# Fitting a minibinder to a branchiopod C-type lectin domain-containing protein

The surface covered by this 72-residue minibinder is a patchwork of loops, helices and strands, where hydrophobic side chains lie alongside positively charged arginines. It belongs to a C-type lectin domain-containing protein from Branchiopoda, and the binder meets it with helices 1 and 3.

Target sequence: MIRQLLLVVLAVTLVTGRPDKLDAELKAAMEAKAFMEAKAAMEAKAAMETKAAMEAKAAMGKSNDQVSGKGGSDVNDGGRLLSLPEADACAQRPKHWERNGHWYFLSTNVSSYADIKSDWLDARNLCRKHCMDAISIETVEENDMVLDILEKQKLPYIWTSGRLCNFKGCDREDLQPVLINGWFWSGSGVKLAKTNETPAGWGYQPWSATGHFKRAQPDNAEFEINETKESCLGVLNNVYKDGIKWHDIGCYHTKAVICEDSPPLLQYITATNPNIKL

Starting binder sequence: MTEEELIEAAQELLEYLEFRKGYGINDEDDEDGFSPKEEISKLAEAAEANGEDKNSLASPLINFLAIVYGKK

This is the structural model for those sequences.
Amino acid sequence: MIRQLLLVVLAVTLVTGRPDKLDAELKAAMEAKAFMEAKAAMEAKAAMETKAAMEAKAAMGKSNDQVSGKGGSDVNDGGRLLSLPEADACAQRPKHWERNGHWYFLSTNVSSYADIKSDWLDARNLCRKHCMDAISIETVEENDMVLDILEKQKLPYIWTSGRLCNFKGCDREDLQPVLINGWFWSGSGVKLAKTNETPAGWGYQPWSATGHFKRAQPDNAEFEINETKESCLGVLNNVYKDGIKWHDIGCYHTKAVICEDSPPLLQYITATNPNIKL
Amino acid sequence: MTEEELIEAAQELLEYLEFRKGYGINDEDDEDGFSPKEEISKLAEAAEANGEDKNSLASPLINFLAIVYGKK
Repeated sequence: MIRQLLLVVLAVTLVTGRPDKLDAELKAAMEAKAFMEAKAAMEAKAAMETKAAMEAKAAMGKSNDQVSGKGGSDVNDGGRLLSLPEADACAQRPKHWERNGHWYFLSTNVSSYADIKSDWLDARNLCRKHCMDAISIETVEENDMVLDILEKQKLPYIWTSGRLCNFKGCDREDLQPVLINGWFWSGSGVKLAKTNETPAGWGYQPWSATGHFKRAQPDNAEFEINETKESCLGVLNNVYKDGIKWHDIGCYHTKAVICEDSPPLLQYITATNPNIKL
Repeated sequence: MTEEELIEAAQELLEYLEFRKGYGINDEDDEDGFSPKEEISKLAEAAEANGEDKNSLASPLINFLAIVYGKK
């Protein structure tokens, strides 16, 4: 394609004698095509890797290599802890975007993190080192920022702090059915709107209308494949051909992360480090 | 209480406190008598019984809980 476009430019130049305008238009067309091809390749790779991970885990399930439901937490099956922030890392944290007094960074835009993909808990801990947490998407404007980041940077997906209430204390009647009423942002502690309704004032539904089984998200789809609960919220970039949308995801899958300032972690570091500049 | 059990209890409390914050539930007005301060104190007492340093307020996670959630 690019070679044929270059041959067309050469031929038109020889005939018309006006190569400068045509060259600019051809360059723009080639850049647009390259962008769309890279995006399509990203989407295909993400879908293939996700499917392969689910199938590999299904095969391991027959060997009973994973103990699900331990302590009611599928995000901490290895006894890992939420890490504490480091004062110097907080003071020197990456600051890529700012909204309403909160800084954000994207892990793939930090050289030391650029090639790191983490499961949900490790993604939170990557952010927590810097007095941040995985993003809590509480407003449509915040979601629009995430959509723009994923589109422009051709990112297949990111982790958020979104979590299903499935641990001790989550058997309350007011959370039932839990796939609709039981989601919250672990980073901010804010409950999500009912997942089967467009959030008030958004003008669109952030949850995908489709997925692996062509059902509205969240649907706990991976449980039907390999008995893994889908308890973590990720934003997927058109992996299921529904645009950039929210999905419930098995927390073991690895992704990049968008980090957002965490008031509790900033409070902790300020309390334990007088005079620190954050 | 084993160190592993203490760590797991602190982690479970943190997860519950993160969730509970979204509901705006105040421990002073809560009919079930749940108190973040009391639960954090129980963890700190258990850590002291394990022989952990008083200055650590048990593990670093328990200290974090006390600073962030223990003012209620």

All structures and binding effects described here are computed predictions, and none is a laboratory measurement. Each mutant carries one replacement in the binder and is compared with the template, meaning the best design so far. At the outset, that is the starting binder.

## E18R

Q: Binder E18, in helix 1, forms a salt bridge with target R124. What happens when E18R reverses its charge?

A: The replacement is predicted to weaken binding greatly, so E18 stays. The mutant cannot be placed reliably on the target. A likely reason is that attraction to R124 gives way to repulsion between two arginines.

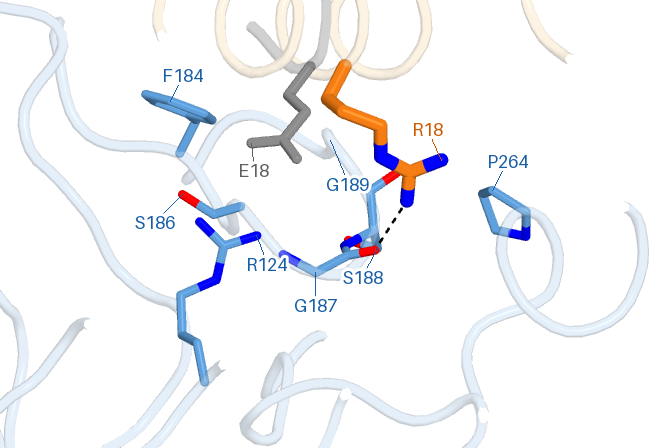
E18R is shown with the old side chain in gray, the new one in orange and target residues, including R124, F184 and S186, in blue. Dashes in these pictures mark polar contacts in a single prediction; only those that persist from model to model count as bonds in the text.

## G22Q

Q: In helix 1, binder G22 makes a backbone-to-backbone hydrogen bond with target G189. How does G22Q, which adds a polar side chain, fare?

A: It underperforms the template in silico by a wide margin and is dropped. No dependable binding arrangement emerges. Glycine lets two backbones approach closely, and a glutamine probably gets in the way.

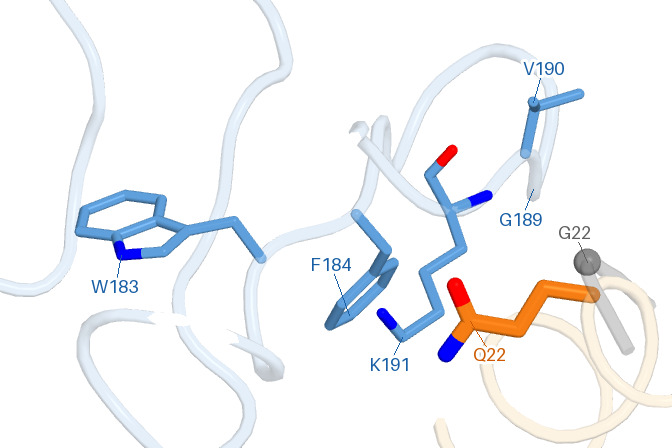
G22Q appears beside target residues including F184, G189 and V190.

## I67V

Q: Binder I67, in helix 3, rests against Y268 and A271 on a target helix. What does I67V do by trimming one methyl group?

A: The trim is predicted to be harmful, and the template keeps isoleucine. Valine still touches Y268 and makes a backbone hydrogen bond to target Q267, but it no longer packs against A271. The shorter side chain seems to cover this patch less fully.

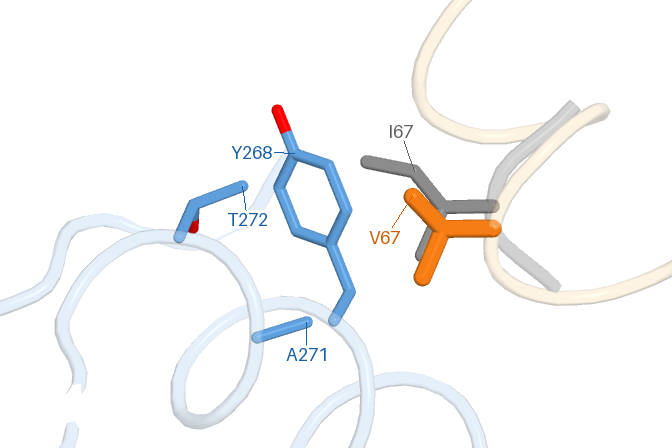
I67V is drawn with target Y268, A271 and T272.

## F64L

Q: The ring of binder F64, in helix 3, lies against target L84, L265 and Y268. What follows from F64L, which is hydrophobic but not aromatic?

A: Predicted binding is much weaker, so F64 remains. The mutant's position on the target is uncertain. Hydrophobicity alone appears insufficient, perhaps because it takes a broad ring to span the target's loop and helix.

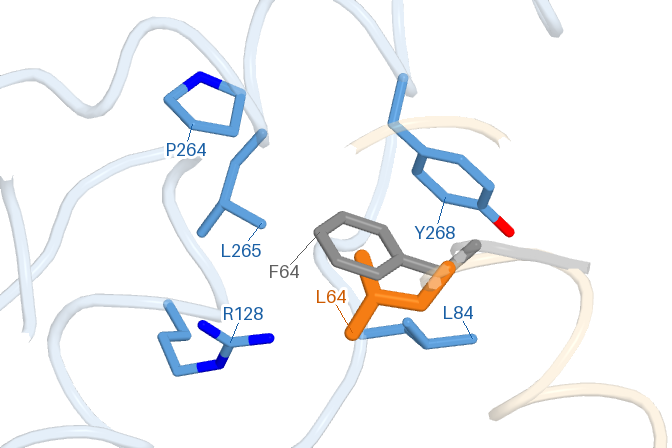
The F64L mutant is laid onto the template's pose, near target L84, L265 and Y268.

## I67T

Q: Binder I67 has a branched, nonpolar side chain touching target Y268 and A271. How does I67T, also branched but smaller and polar, compare?

A: This mutant underperforms in silico and is set aside. It yields no trustworthy complex to inspect. Since valine also falls short, lost hydrophobic bulk is a plausible cause in both cases.

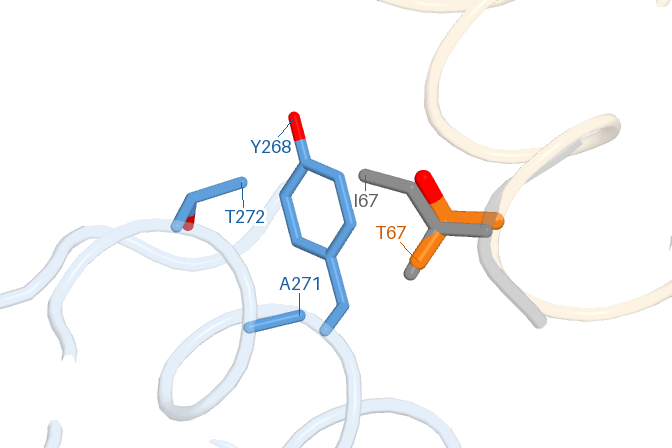
Target Y268, A271 and T272 are shown around I67T.

## P60Q

Q: Binder P60, in helix 3, only grazes target L84. What is the effect of P60Q?

A: It is predicted to strengthen binding greatly, and the P60Q mutant becomes the template. Glutamine merely brushes target L84 and Y268, so the contacts do not explain the gain. Proline lacks the backbone NH used in helical hydrogen bonds, and removing it may steady helix 3.

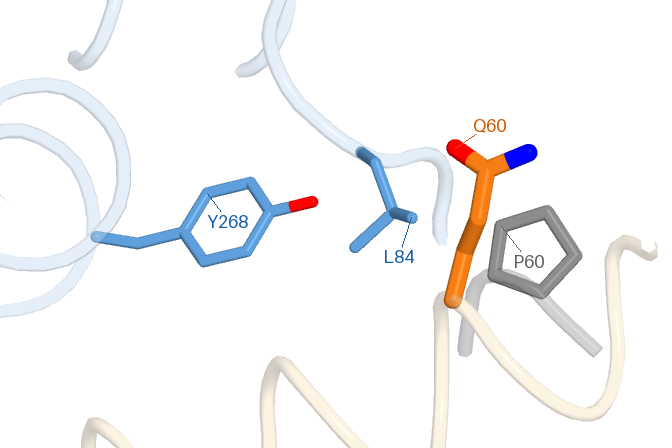
P60Q is seen with target L84 and Y268.

## E18R with P60Q in place

Q: On the new template, binder E18 still pairs with target R124. How does E18R behave in this setting?

A: Again it is predicted to be very harmful, and the template stands. No reliable placement is found. Whatever P60Q contributes, it apparently cannot offset a positive charge facing R124.

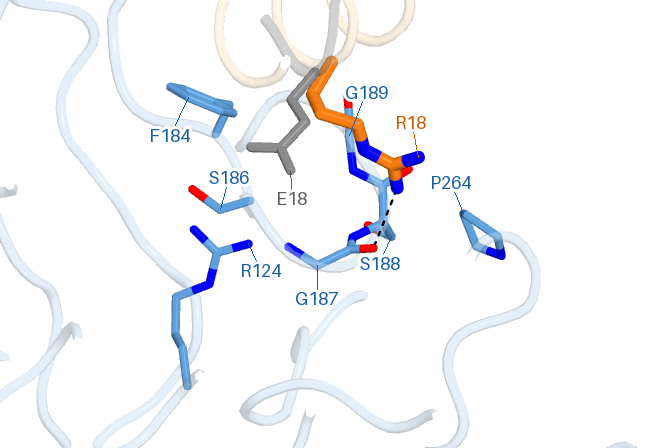
E18R is pictured near target R124, F184 and S186.

## F64A

Q: Binder F64 contacts target L84, L265 and Y268. What happens when F64A cuts the side chain back to a methyl group?

A: The mutant underperforms severely in silico and is not kept. How it would sit on the target is unclear. Alanine presumably leaves empty much of the space that the ring fills.

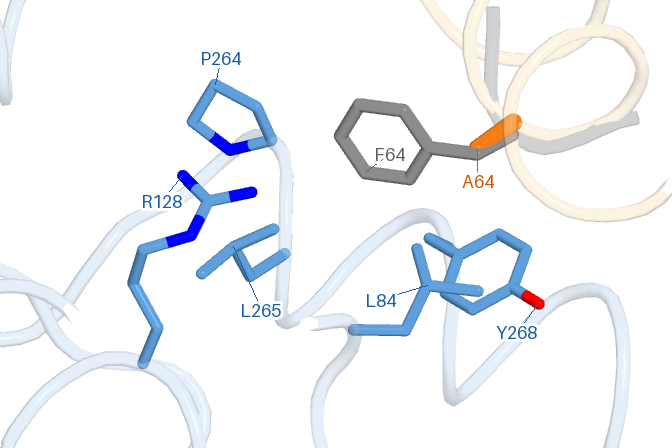
F64A is displayed among target residues including L84, L265 and Y268.

## F64I

Q: F64I puts a bulky, branched side chain where the binder's ring meets target L84, L265 and Y268. What is the result?

A: A large loss of binding is predicted, and phenylalanine stays. This mutant also lacks a well-defined bound position. Together, leucine, alanine and isoleucine suggest that the site favors the size and flat face of an aromatic ring.

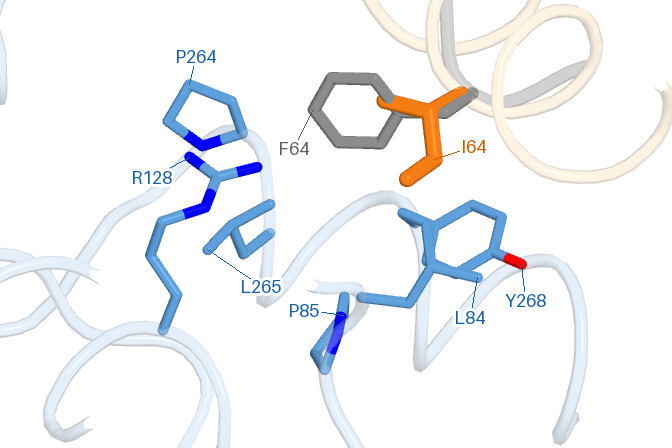
F64I is shown with target L84, P85, L265 and Y268.

## Q11E

Q: Binder Q11, in helix 1, nestles against target L81 and L82 and hydrogen-bonds to the L82 backbone. What comes of Q11E, similar in shape but negatively charged?

A: It is predicted to weaken binding sharply, so Q11 is retained. Glutamate keeps the L81 contact and a hydrogen bond to the L82 backbone, but loses the packing against L82. That change looks small for such an effect, and the cost of partly burying a charge beside leucines may contribute.

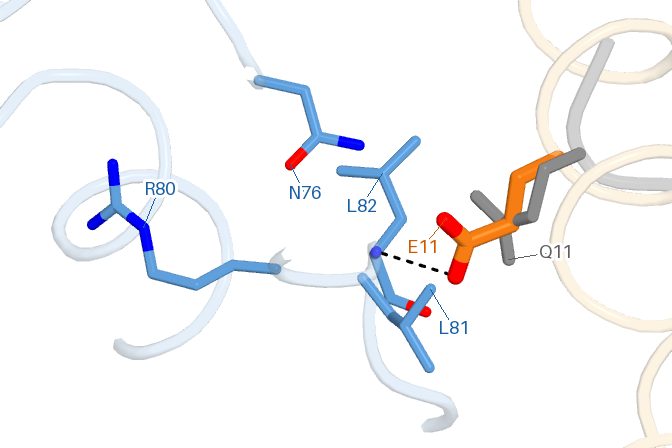
Q11E is drawn next to target N76, R80, L81 and L82.

## E18Q

Q: Binder E18 is salt-bridged to target R124. What does E18Q do by keeping the shape and removing the charge?

A: The mutant underperforms in silico, leaving the template unchanged. Glutamine makes only faint contact with target R124, S186 and G189, and binder K21 loses its packing against G189. A neutral residue costs less than a positive one, which fits the idea that the negative charge itself matters.

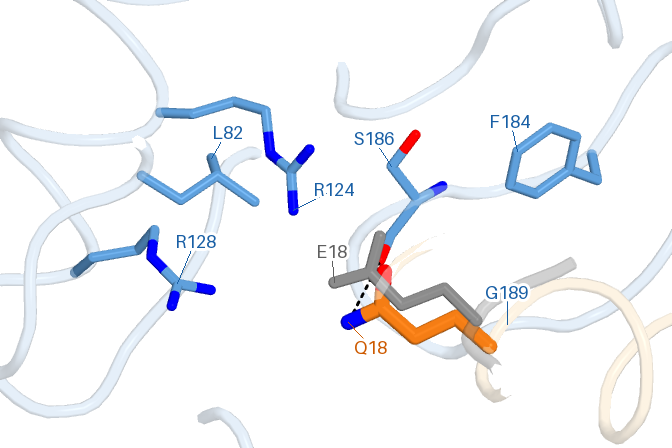
E18Q appears with target residues including R124, R128, S186 and G189.

## L61Y

Q: Binder L61, in helix 3, leans on target L84. How does L61Y, which brings an aromatic ring and a hydroxyl group, fare?

A: It outperforms the template in silico, making P60Q+L61Y the new template. Tyrosine keeps the L84 contact, reaches target L81 and hydrogen-bonds to the backbone of target L82. Elsewhere, binder E15, Y16 and F19 gain packing against target R163, G169 and F184, respectively. Tyrosine probably suits a loop that offers both leucine side chains and accessible backbone, and it may also help seat helix 1.

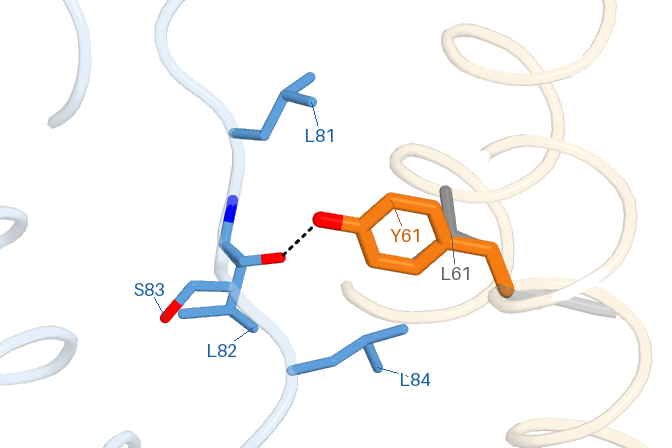
L61Y is pictured alongside target L81, L82, S83 and L84.

## F19Y

Q: Binder F19, in helix 1, sits among target C165, F167, R172, L175 and F184. What happens when F19Y adds a hydroxyl group?

A: The addition is predicted to be harmful, and F19 stays. Tyrosine hydrogen-bonds to R172 and the backbone of target G169, while still touching C165, F167 and R172. However, it gives up L175 and F184, and binder Y16 loses its packing against G169. The new hydrogen bonds apparently do not repay the lost hydrophobic contact.

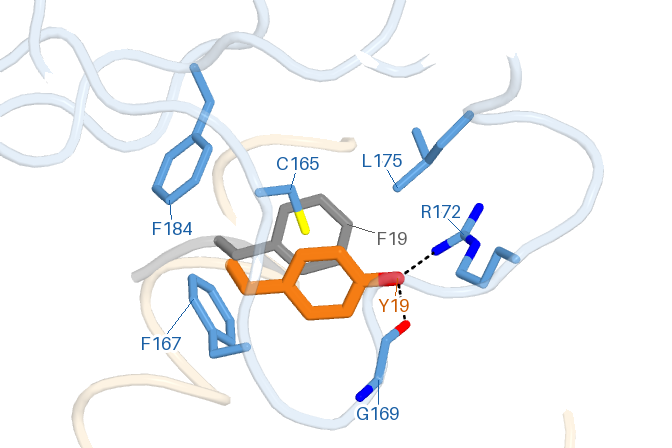
F19Y is shown amid target C165, F167, G169, R172, L175 and F184.

## L57Q

Q: Binder L57, in helix 3, makes only glancing contact with target L81. What is the effect of the polar replacement L57Q?

A: Binding is predicted to weaken greatly, so the template keeps leucine. Glutamine has no consistent contact with the target. Binder Y61 loses its packing against target L81, as does binder Y16 against target G169. Meanwhile, binder K21 gains a hydrogen bond to the backbone of target S188, and binder I25 meets target R172. These scattered shifts suggest that L57 helps hold the binder's interface in shape.

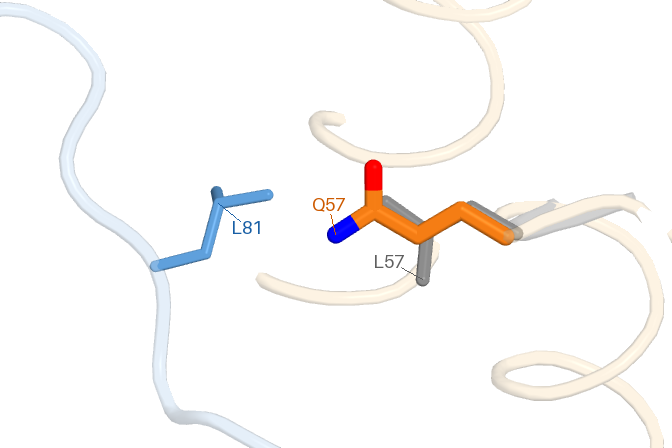
L57Q is drawn with target L81.

## E15A

Q: Binder E15, in helix 1, lies against target R163 and F167 and forms a salt bridge with R163. What follows when E15A makes it small and neutral?

A: The mutant underperforms in silico and is not carried forward. Alanine only skims F167, the salt bridge is gone, and binder Y16 no longer rests on target G169. Glutamate likely contributes through both its charge and its reach.

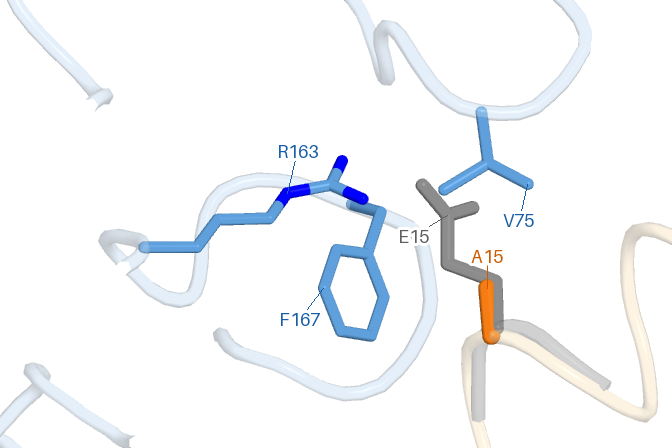
E15A is seen beside target V75, R163 and F167.

## The resulting design

The best design overall is P60Q+L61Y. It far outperforms the starting binder in silico, and its interface is predicted with confidence.

Final binder sequence: MTEEELIEAAQELLEYLEFRKGYGINDEDDEDGFSPKEEISKLAEAAEANGEDKNSLASQYINFLAIVYGKK

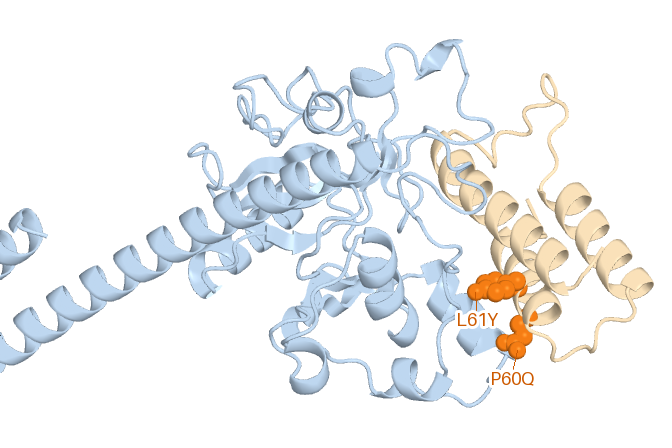
The whole final complex shows the target in pale blue and the binder in pale orange, with the P60Q+L61Y side chains as orange spheres.

## What this target wants from a binder

On binder helix 1, the predictions favor glutamates facing the target's arginines: in the final model, E15 pairs with target R163, and E18 with target R124 and R128. They also favor neutral glutamine at binder position 11 beside target L81 and L82, phenylalanine at 19 in the largely hydrophobic patch around target F167, and glycine at 22, where the two backbones meet.

On binder helix 3, they favor tyrosine at 61 against the target's L81 to L84 loop, phenylalanine at 64 between that loop and the helix bearing target Y268, and isoleucine at 67 against the same helix. Positions with little direct contact matter too, with glutamine preferred over proline at 60 and leucine over glutamine at 57.

The predictions argue against removing the negative charge at 15 or 18, reversing it at 18, or introducing one at 11. They likewise disfavor adding bulk at 22, shrinking 64 or 67, and trading hydrophobic packing at 19 for extra hydrogen bonds.